# Designing a minibinder for Early growth response protein 1

The target is Early growth response protein 1.

Target sequence: GPLGSERPYACPVESCDRRFSRSDELTRHIRIHTGQKPFQCRICMRNFSRSDHLTTHIRTHTGEKPFACDICGRKFARSDERKRHTKIHLRQKD

Starting binder: PPPPLTPAQEKSNAFIRRIAEGLIRMMKRMGASEADIALMYRLKANIHEGFPRLFDVAEKALQ

The predicted pose of the binder on its target:
Amino acid sequence: GPLGSERPYACPVESCDRRFSRSDELTRHIRIHTGQKPFQCRICMRNFSRSDHLTTHIRTHTGEKPFACDICGRKFARSDERKRHTKIHLRQKD
Amino acid sequence: PPPPLTPAQEKSNAFIRRIAEGLIRMMKRMGASEADIALMYRLKANIHEGFPRLFDVAEKALQ
């Protein structure tokens, strides 16, 4: 048409035909396709919306002890070990 | 060692990698710097380190 609509930024998703005039419009659109959880844990492949949440999550895997006590932060290889440990805080001795 | 990827996780990773490849091709066509293209390749190889940087780098380079 007479406006000469220039939209050089085509969405790279194969099933999508959207085109945009600005790169910020394109990247905002791409984030819709990805569900806005761009931060992936390499260990368990869980996705997160924020990098600080991913960083905290990755630390639960350090040393192959992914189950951290929410009270003192001590880590365990198995969920039942963490659960058993967490009960010590009910006695207020540690 | 980390557990094997689930099929859903493999599909998600492949999807993001294809997006990165498309962005790199676009950046090359539009004359983005070699430094920005190299950074995109590094981010693509390490998607687990966060692909918001991937989109931010592409956005800026395509300005």

None of these binders has been made or tested, so every structure and binding effect below is a prediction.

## L62F

In the L62F mutant, the binder's predicted hold on the target is far weaker. L62, in the binder's third helix, rests against target Y9 and forms a backbone hydrogen bond to it. With phenylalanine there, the binder cannot be placed reliably. The ring may be too bulky for this spot, and the starting design remains the baseline.

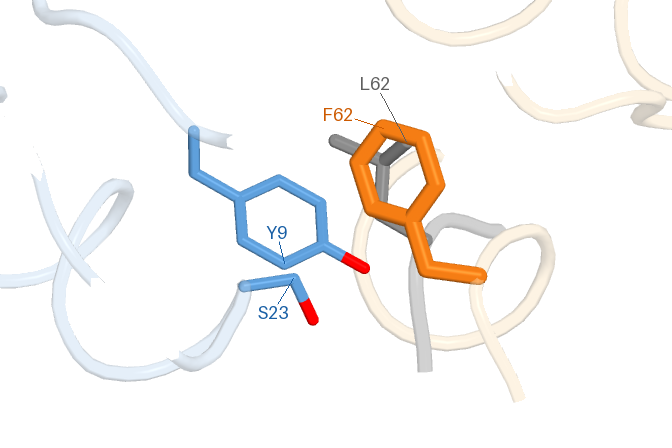
L62F beside target Y9 and S23, with the old side chain in gray, the new one in orange and target residues in blue. Throughout, dashed lines are the polar contacts of just the one model drawn; some don't hold up in repeat predictions, and the text doesn't count them.

## I16W and L62W

With I16W and L62W together, the modelled interaction is greatly weakened. In the baseline, I16 in the first helix only grazes target T34, while L62 meets target Y9. The mutant has no dependable bound structure. Crowding at position 62 is again plausible, but either tryptophan could be responsible.

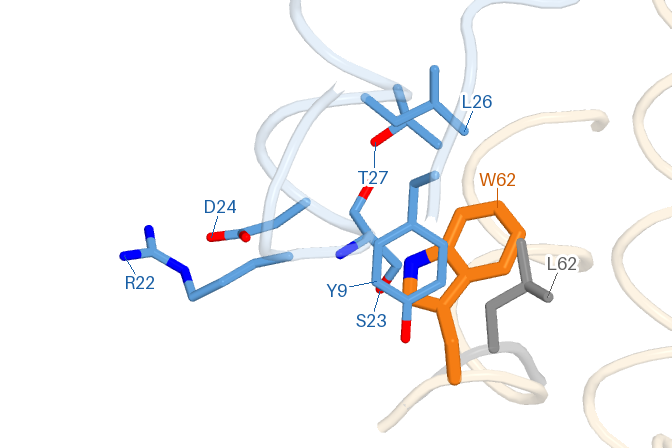
L62W, overlaid on the baseline's pose, near target Y9, S23, L26 and T27.

## Q9E and P52E

Try Q9E with P52E, and predicted binding rises. Binder Q9 hardly reaches target Q40 and M45, whereas E9 forms a salt bridge with target R46. Binder P52 lies against target P38 and F39, whereas E52 pairs with target R31. The binder moves, and its F15 loses contact with target T34.

Both glutamates find a positively charged partner, which probably explains the gain, though their contributions cannot be separated. Both carry forward into the new baseline.

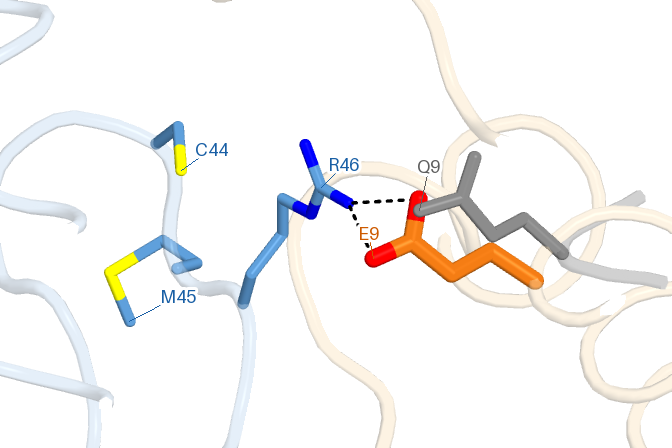
Q9E beside target C44, M45 and R46.

## M30F and F55V

M30F with F55V is a probable wash in the model. F30 covers target P8 and Y9, as the methionine does. Binder F55 spreads across T27, I30, R31 and T34 on the target helix, while the smaller valine keeps only T27 as the binder resettles.

The ring at position 55 may be dispensable, or the two mutations may offset each other. Neither is kept.

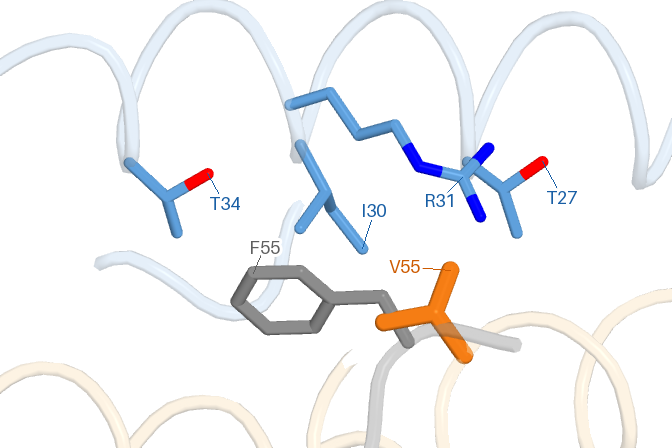
F55V beside target T27, I30, R31 and T34.

## I16K

In the I16K mutant, the computed hold on the target is much weaker. In this baseline, I16 sits against target T34, but the lysine finds no lasting partner. The binder changes position, and although its F15 regains target T34, its L23 leaves target I30 and its F55 leaves T34. Binder D56 also loses its salt bridge to target R31, and binder E59 ends up near the like charge of target D24.

An unpaired charge at the interface is costly, which may account for the disruption. The baseline stays as it is.

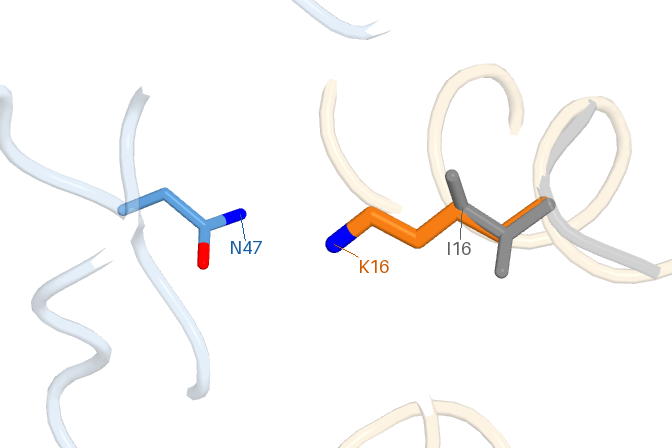
I16K near target N47, with the old binder overlaid on the new pose.

## E59R

With E59R, the predicted interaction is weakened. E59, in the third helix, touches target S23, D24 and T27, with a hydrogen bond to T27 and a backbone hydrogen bond to S23. In a shifted complex, arginine keeps the backbone bond and still meets D24 and T27, but no longer bonds to T27. That bond may matter in this baseline, which keeps E59.

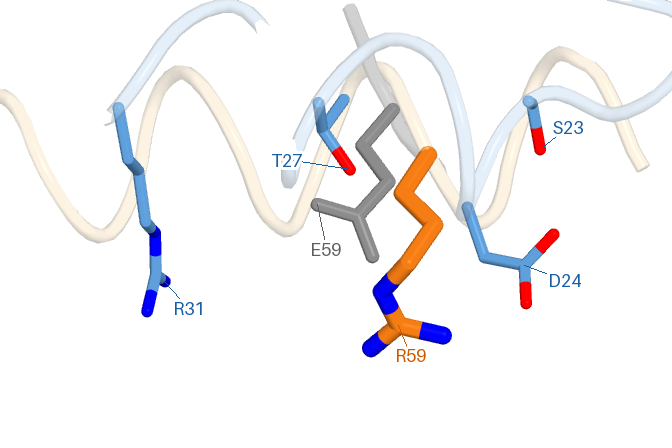
E59R beside target S23, D24, T27 and R31.

## E49V

Try E49V, and binding holds about steady in the model. E49, in the third helix, only brushes target M45. The complex rearranges so that valine meets target A68 and D70, but these new contacts bring no clear benefit, and the mutation is left behind.

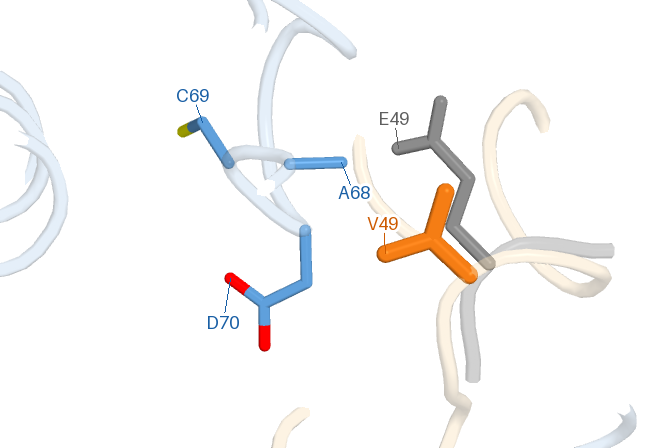
E49V near target A68, C69 and D70, with the old binder overlaid on the new pose.

## E52F and L62Y

E52F with L62Y is a probable impairment, and the predicted loss is large. No trustworthy bound arrangement emerges. E52F removes the charge that pairs with target R31, and L62Y puts another aromatic ring where leucine fits against target Y9. Either could do the damage, and neither is kept.

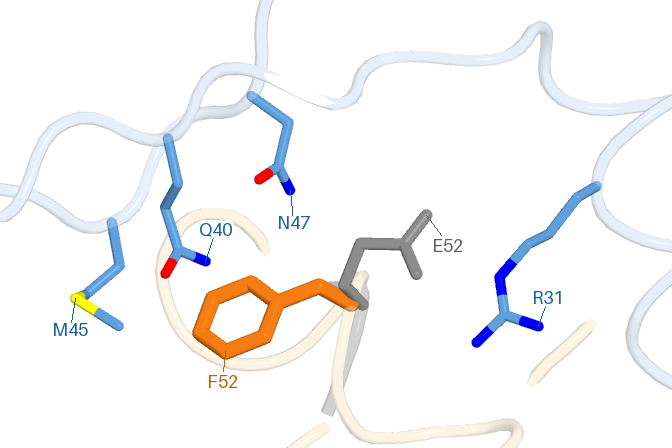
E52F, overlaid on the baseline's pose, near target R31, Q40, M45 and N47.

## P2L

In the P2L mutant, the predicted hold is essentially unchanged. P2, in the loop at the binder's N-terminus, touches target H61. With leucine, the binder sits differently and the contact moves to target R59. This looks like an even trade, and the baseline keeps its proline.

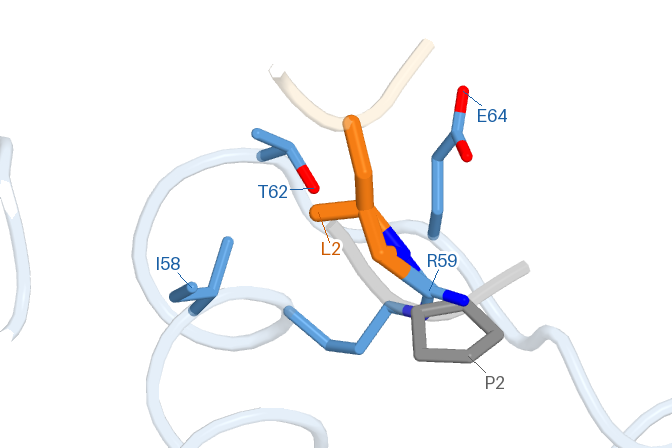
P2L near target I58, R59, T62 and E64, with the old binder overlaid on the new pose.

## F55L and E59I

With F55L and E59I, the computed interaction is weakened. L55 keeps target I30 and R31 but gives up T27 and T34. I59 retains the backbone bond to target S23 and still touches T27, but it loses D24, and its hydrocarbon side chain cannot hydrogen bond to T27.

As the binder moves, its P2, L5 and H48 pick up target I43, M45 and R42, respectively. These additions apparently fall short of compensating. The pair is dropped, without showing which mutation is at fault.

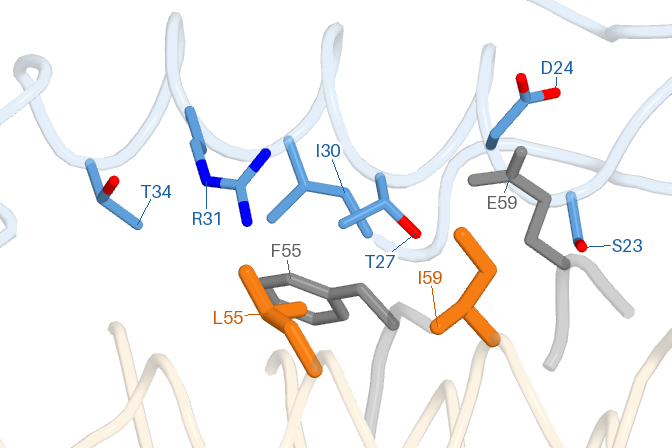
E59I and F55L beside target S23, D24, T27, I30, R31 and T34.

## E59A

Try E59A, and modelled binding drops. The binder adjusts its position, and alanine preserves the backbone bond to target S23 and some contact with T27. It no longer reaches target D24 or hydrogen bonds to T27. This suggests that the glutamate side chain itself contributes here, and it stays.

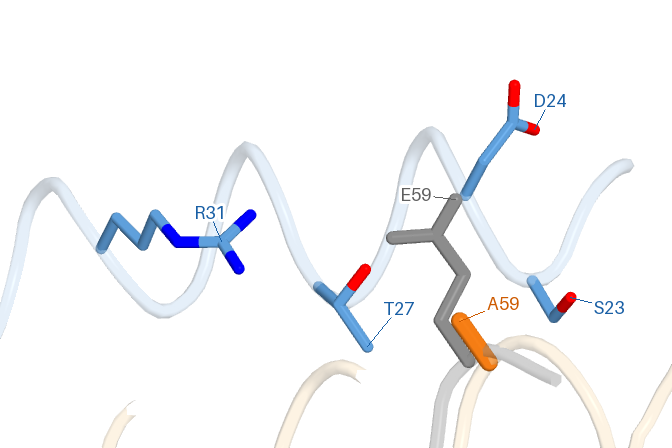
E59A beside target S23, D24, T27 and R31.

## E59H and L62V

E59H with L62V is predicted to be a severe impairment. The mutant has no convincing placement, so the fate of the contacts with target S23, D24, T27 and Y9 is unknown. Valine is shorter than leucine and less suited to a helix, so it may serve target Y9 poorly, but the histidine could share the blame. The baseline is unchanged.

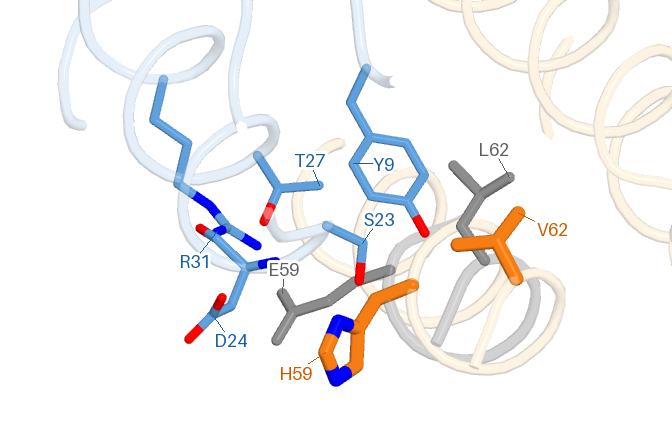
E59H and L62V, overlaid on the baseline's pose, near target Y9, S23, D24 and T27.

## L23R and E52R

In the mutant carrying L23R and E52R, the expected hold is far weaker, and the binding mode is unresolved. Binder L23 normally covers target P12 and I30, a nonpolar patch ill suited to a charge. E52R replaces the partner of target R31 with a residue that should repel it. Both are plausible causes, and both mutations are discarded.

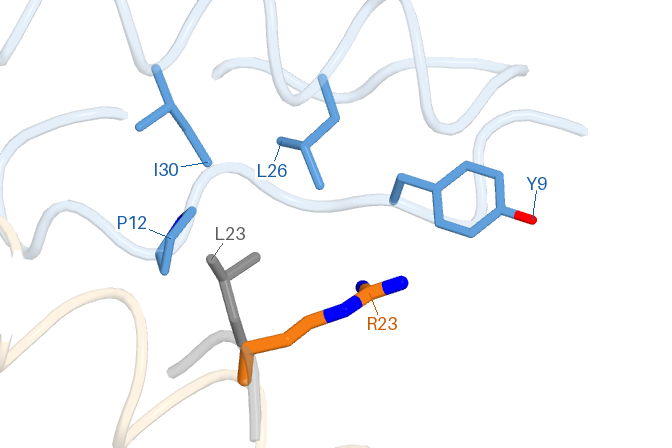
L23R, overlaid on the baseline's pose, near target Y9, P12, L26 and I30.

## F55L

With F55L alone, the predicted interaction is strengthened. Leucine again keeps target I30 and R31 while releasing T27 and T34, and the repositioned binder loses the contact between its M30 and target P8.

The contacts do not explain the gain, though leucine may simply fit more comfortably against the target helix. The result does point to E59I as the liability in the earlier pair. F55L joins the baseline.

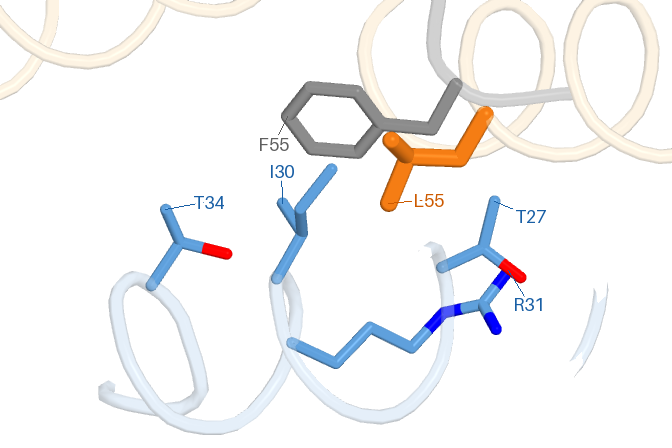
F55L beside target T27, I30, R31 and T34.

## E59R with L55 in place

Try E59R on this baseline, and computed binding stays roughly level. As before, arginine keeps the backbone bond to target S23, touches D24 and T27, and loses the hydrogen bond to T27. The binder also moves, separating its D56 from target R31.

The same mutation is harmful alongside F55, and the contacts do not reveal why it is tolerated here. E59 stays.

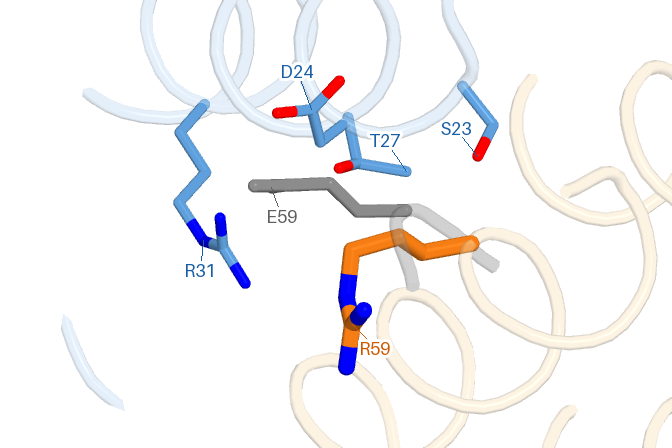
E59R beside target S23, D24, T27 and R31.

## I16K with L55 in place

I16K on this baseline is a probable improvement, according to the model. Isoleucine now only skims target T34, whereas lysine lies against it and hydrogen bonds to target Q36. The binder stays put, its F51 gains target I30, and its E52 settles against target R31 and bonds to Q36.

Alongside F55, this lysine has no partner and predicted binding falls sharply. L55 seems to seat the binder so that the amine can reach a hydrogen bond acceptor, a reminder that a mutation's value depends on the rest of the design. I16K carries forward.

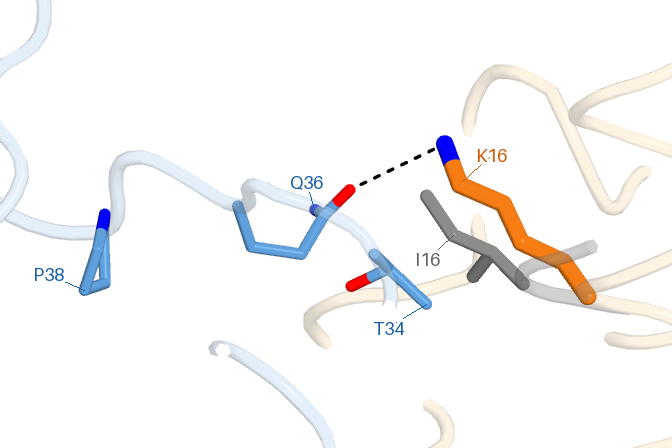
I16K beside target T34, Q36 and P38.

## K16Y

In the K16Y mutant, the modelled hold is weaker. Tyrosine still touches target T34 but makes no bond to Q36. The binder shifts, its F51 loses target Q36, and its E52 loses both the Q36 hydrogen bond and its snug contact with target R31. Lysine appears to support a small polar network, and it is retained.

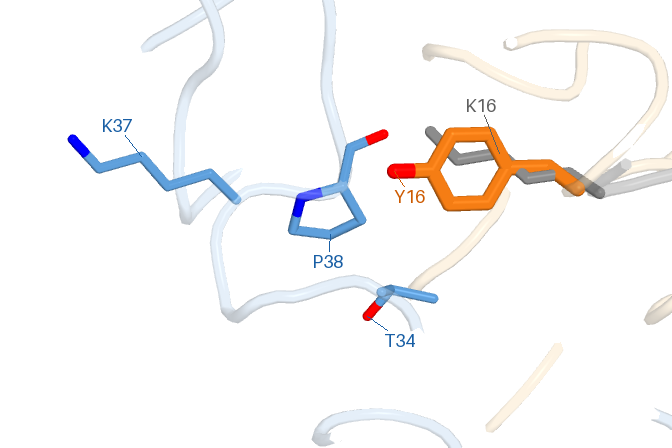
K16Y near target T34, K37 and P38, with the old binder overlaid on the new pose.

## F15L and G22M

With F15L and G22M, both in the first helix, the predicted interaction is weakened. F15 nestles against target V13, H33 and T34, which leucine scarcely reaches. M22 makes fuller contact with target P12 than glycine does, while binder I19 gains P12 and binder L23 loses it.

Losing the ring is the likelier cause, although neither mutation is tried alone. Neither is kept.

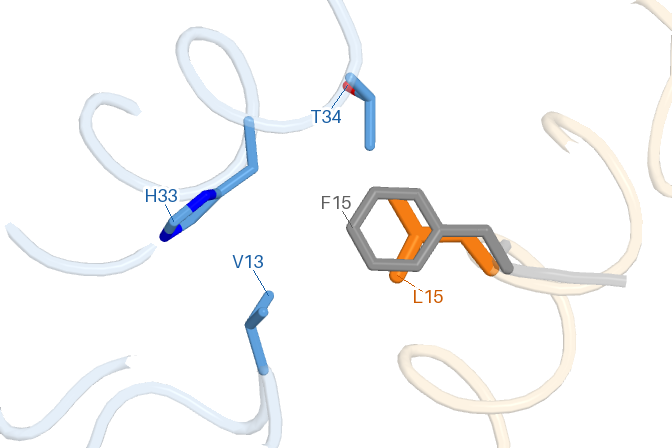
F15L beside target V13, H33 and T34.

## M30H

Try M30H, and predicted binding hardly changes. Methionine meets target P8 and Y9 in this baseline. Histidine keeps only Y9, while binder L62 gains contact with target S23. The position seems to tolerate a more polar ring, but the baseline keeps M30.

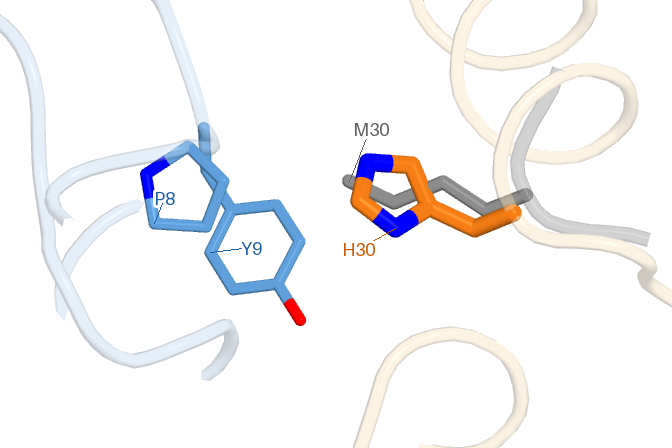
M30H beside target P8 and Y9.

## The design with Q9E, I16K, P52E and F55L

The best design in the series carries Q9E, I16K, P52E and F55L. It is predicted to bind far better than the starting binder, and its interface is modelled with confidence.

Final binder: PPPPLTPAEEKSNAFKRRIAEGLIRMMKRMGASEADIALMYRLKANIHEGFERLLDVAEKALQ

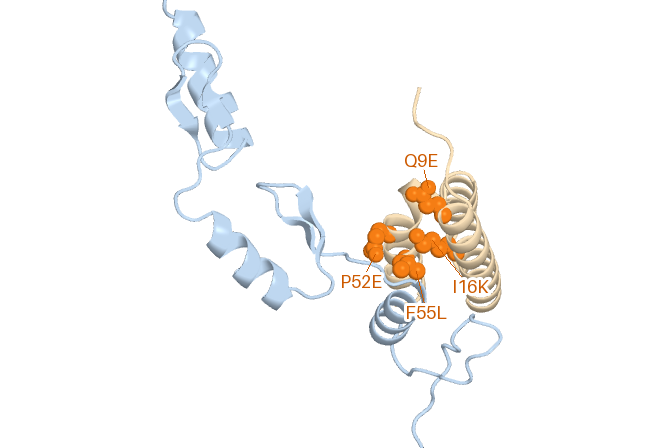
The whole final complex, with the target in pale blue, the binder in pale orange and the side chains that differ from the start as orange spheres.

## What this target wants from a binder

The predictions favor a largely nonpolar face on the binder's first helix. F15 covers target V13, H33 and T34, while binder I19 and L23 meet target I30 and the loop at P12 and V13. Binder M26 and M30 gather around target Y9, with position 30 appearing fairly tolerant.

On the third helix, F51 adds contact with target I30, T34 and Q36. Leucine is preferred to phenylalanine at binder position 55, against target I30 and R31. Leucine is also favored at position 62, against target Y9. Every mutant that replaces it fares far worse, although only L62F isolates the effect.

Around this core, the predictions favor charged side chains that have partners. Binder E52 and D56 pair with target R31, and binder E59 bonds to target T27. Binder K16 bonds to target Q36, but helps only with L55 in place. Binder E9 reaches target R46 when introduced, though it is not among the final design's main contacts.

The predictions argue against aromatic rings at binder position 62, alanine or isoleucine at 59, and tyrosine or an unpartnered lysine at 16. The double mutants also suggest, less firmly, avoiding a smaller side chain at 15, a charge at 23 and the loss of the glutamate at 52.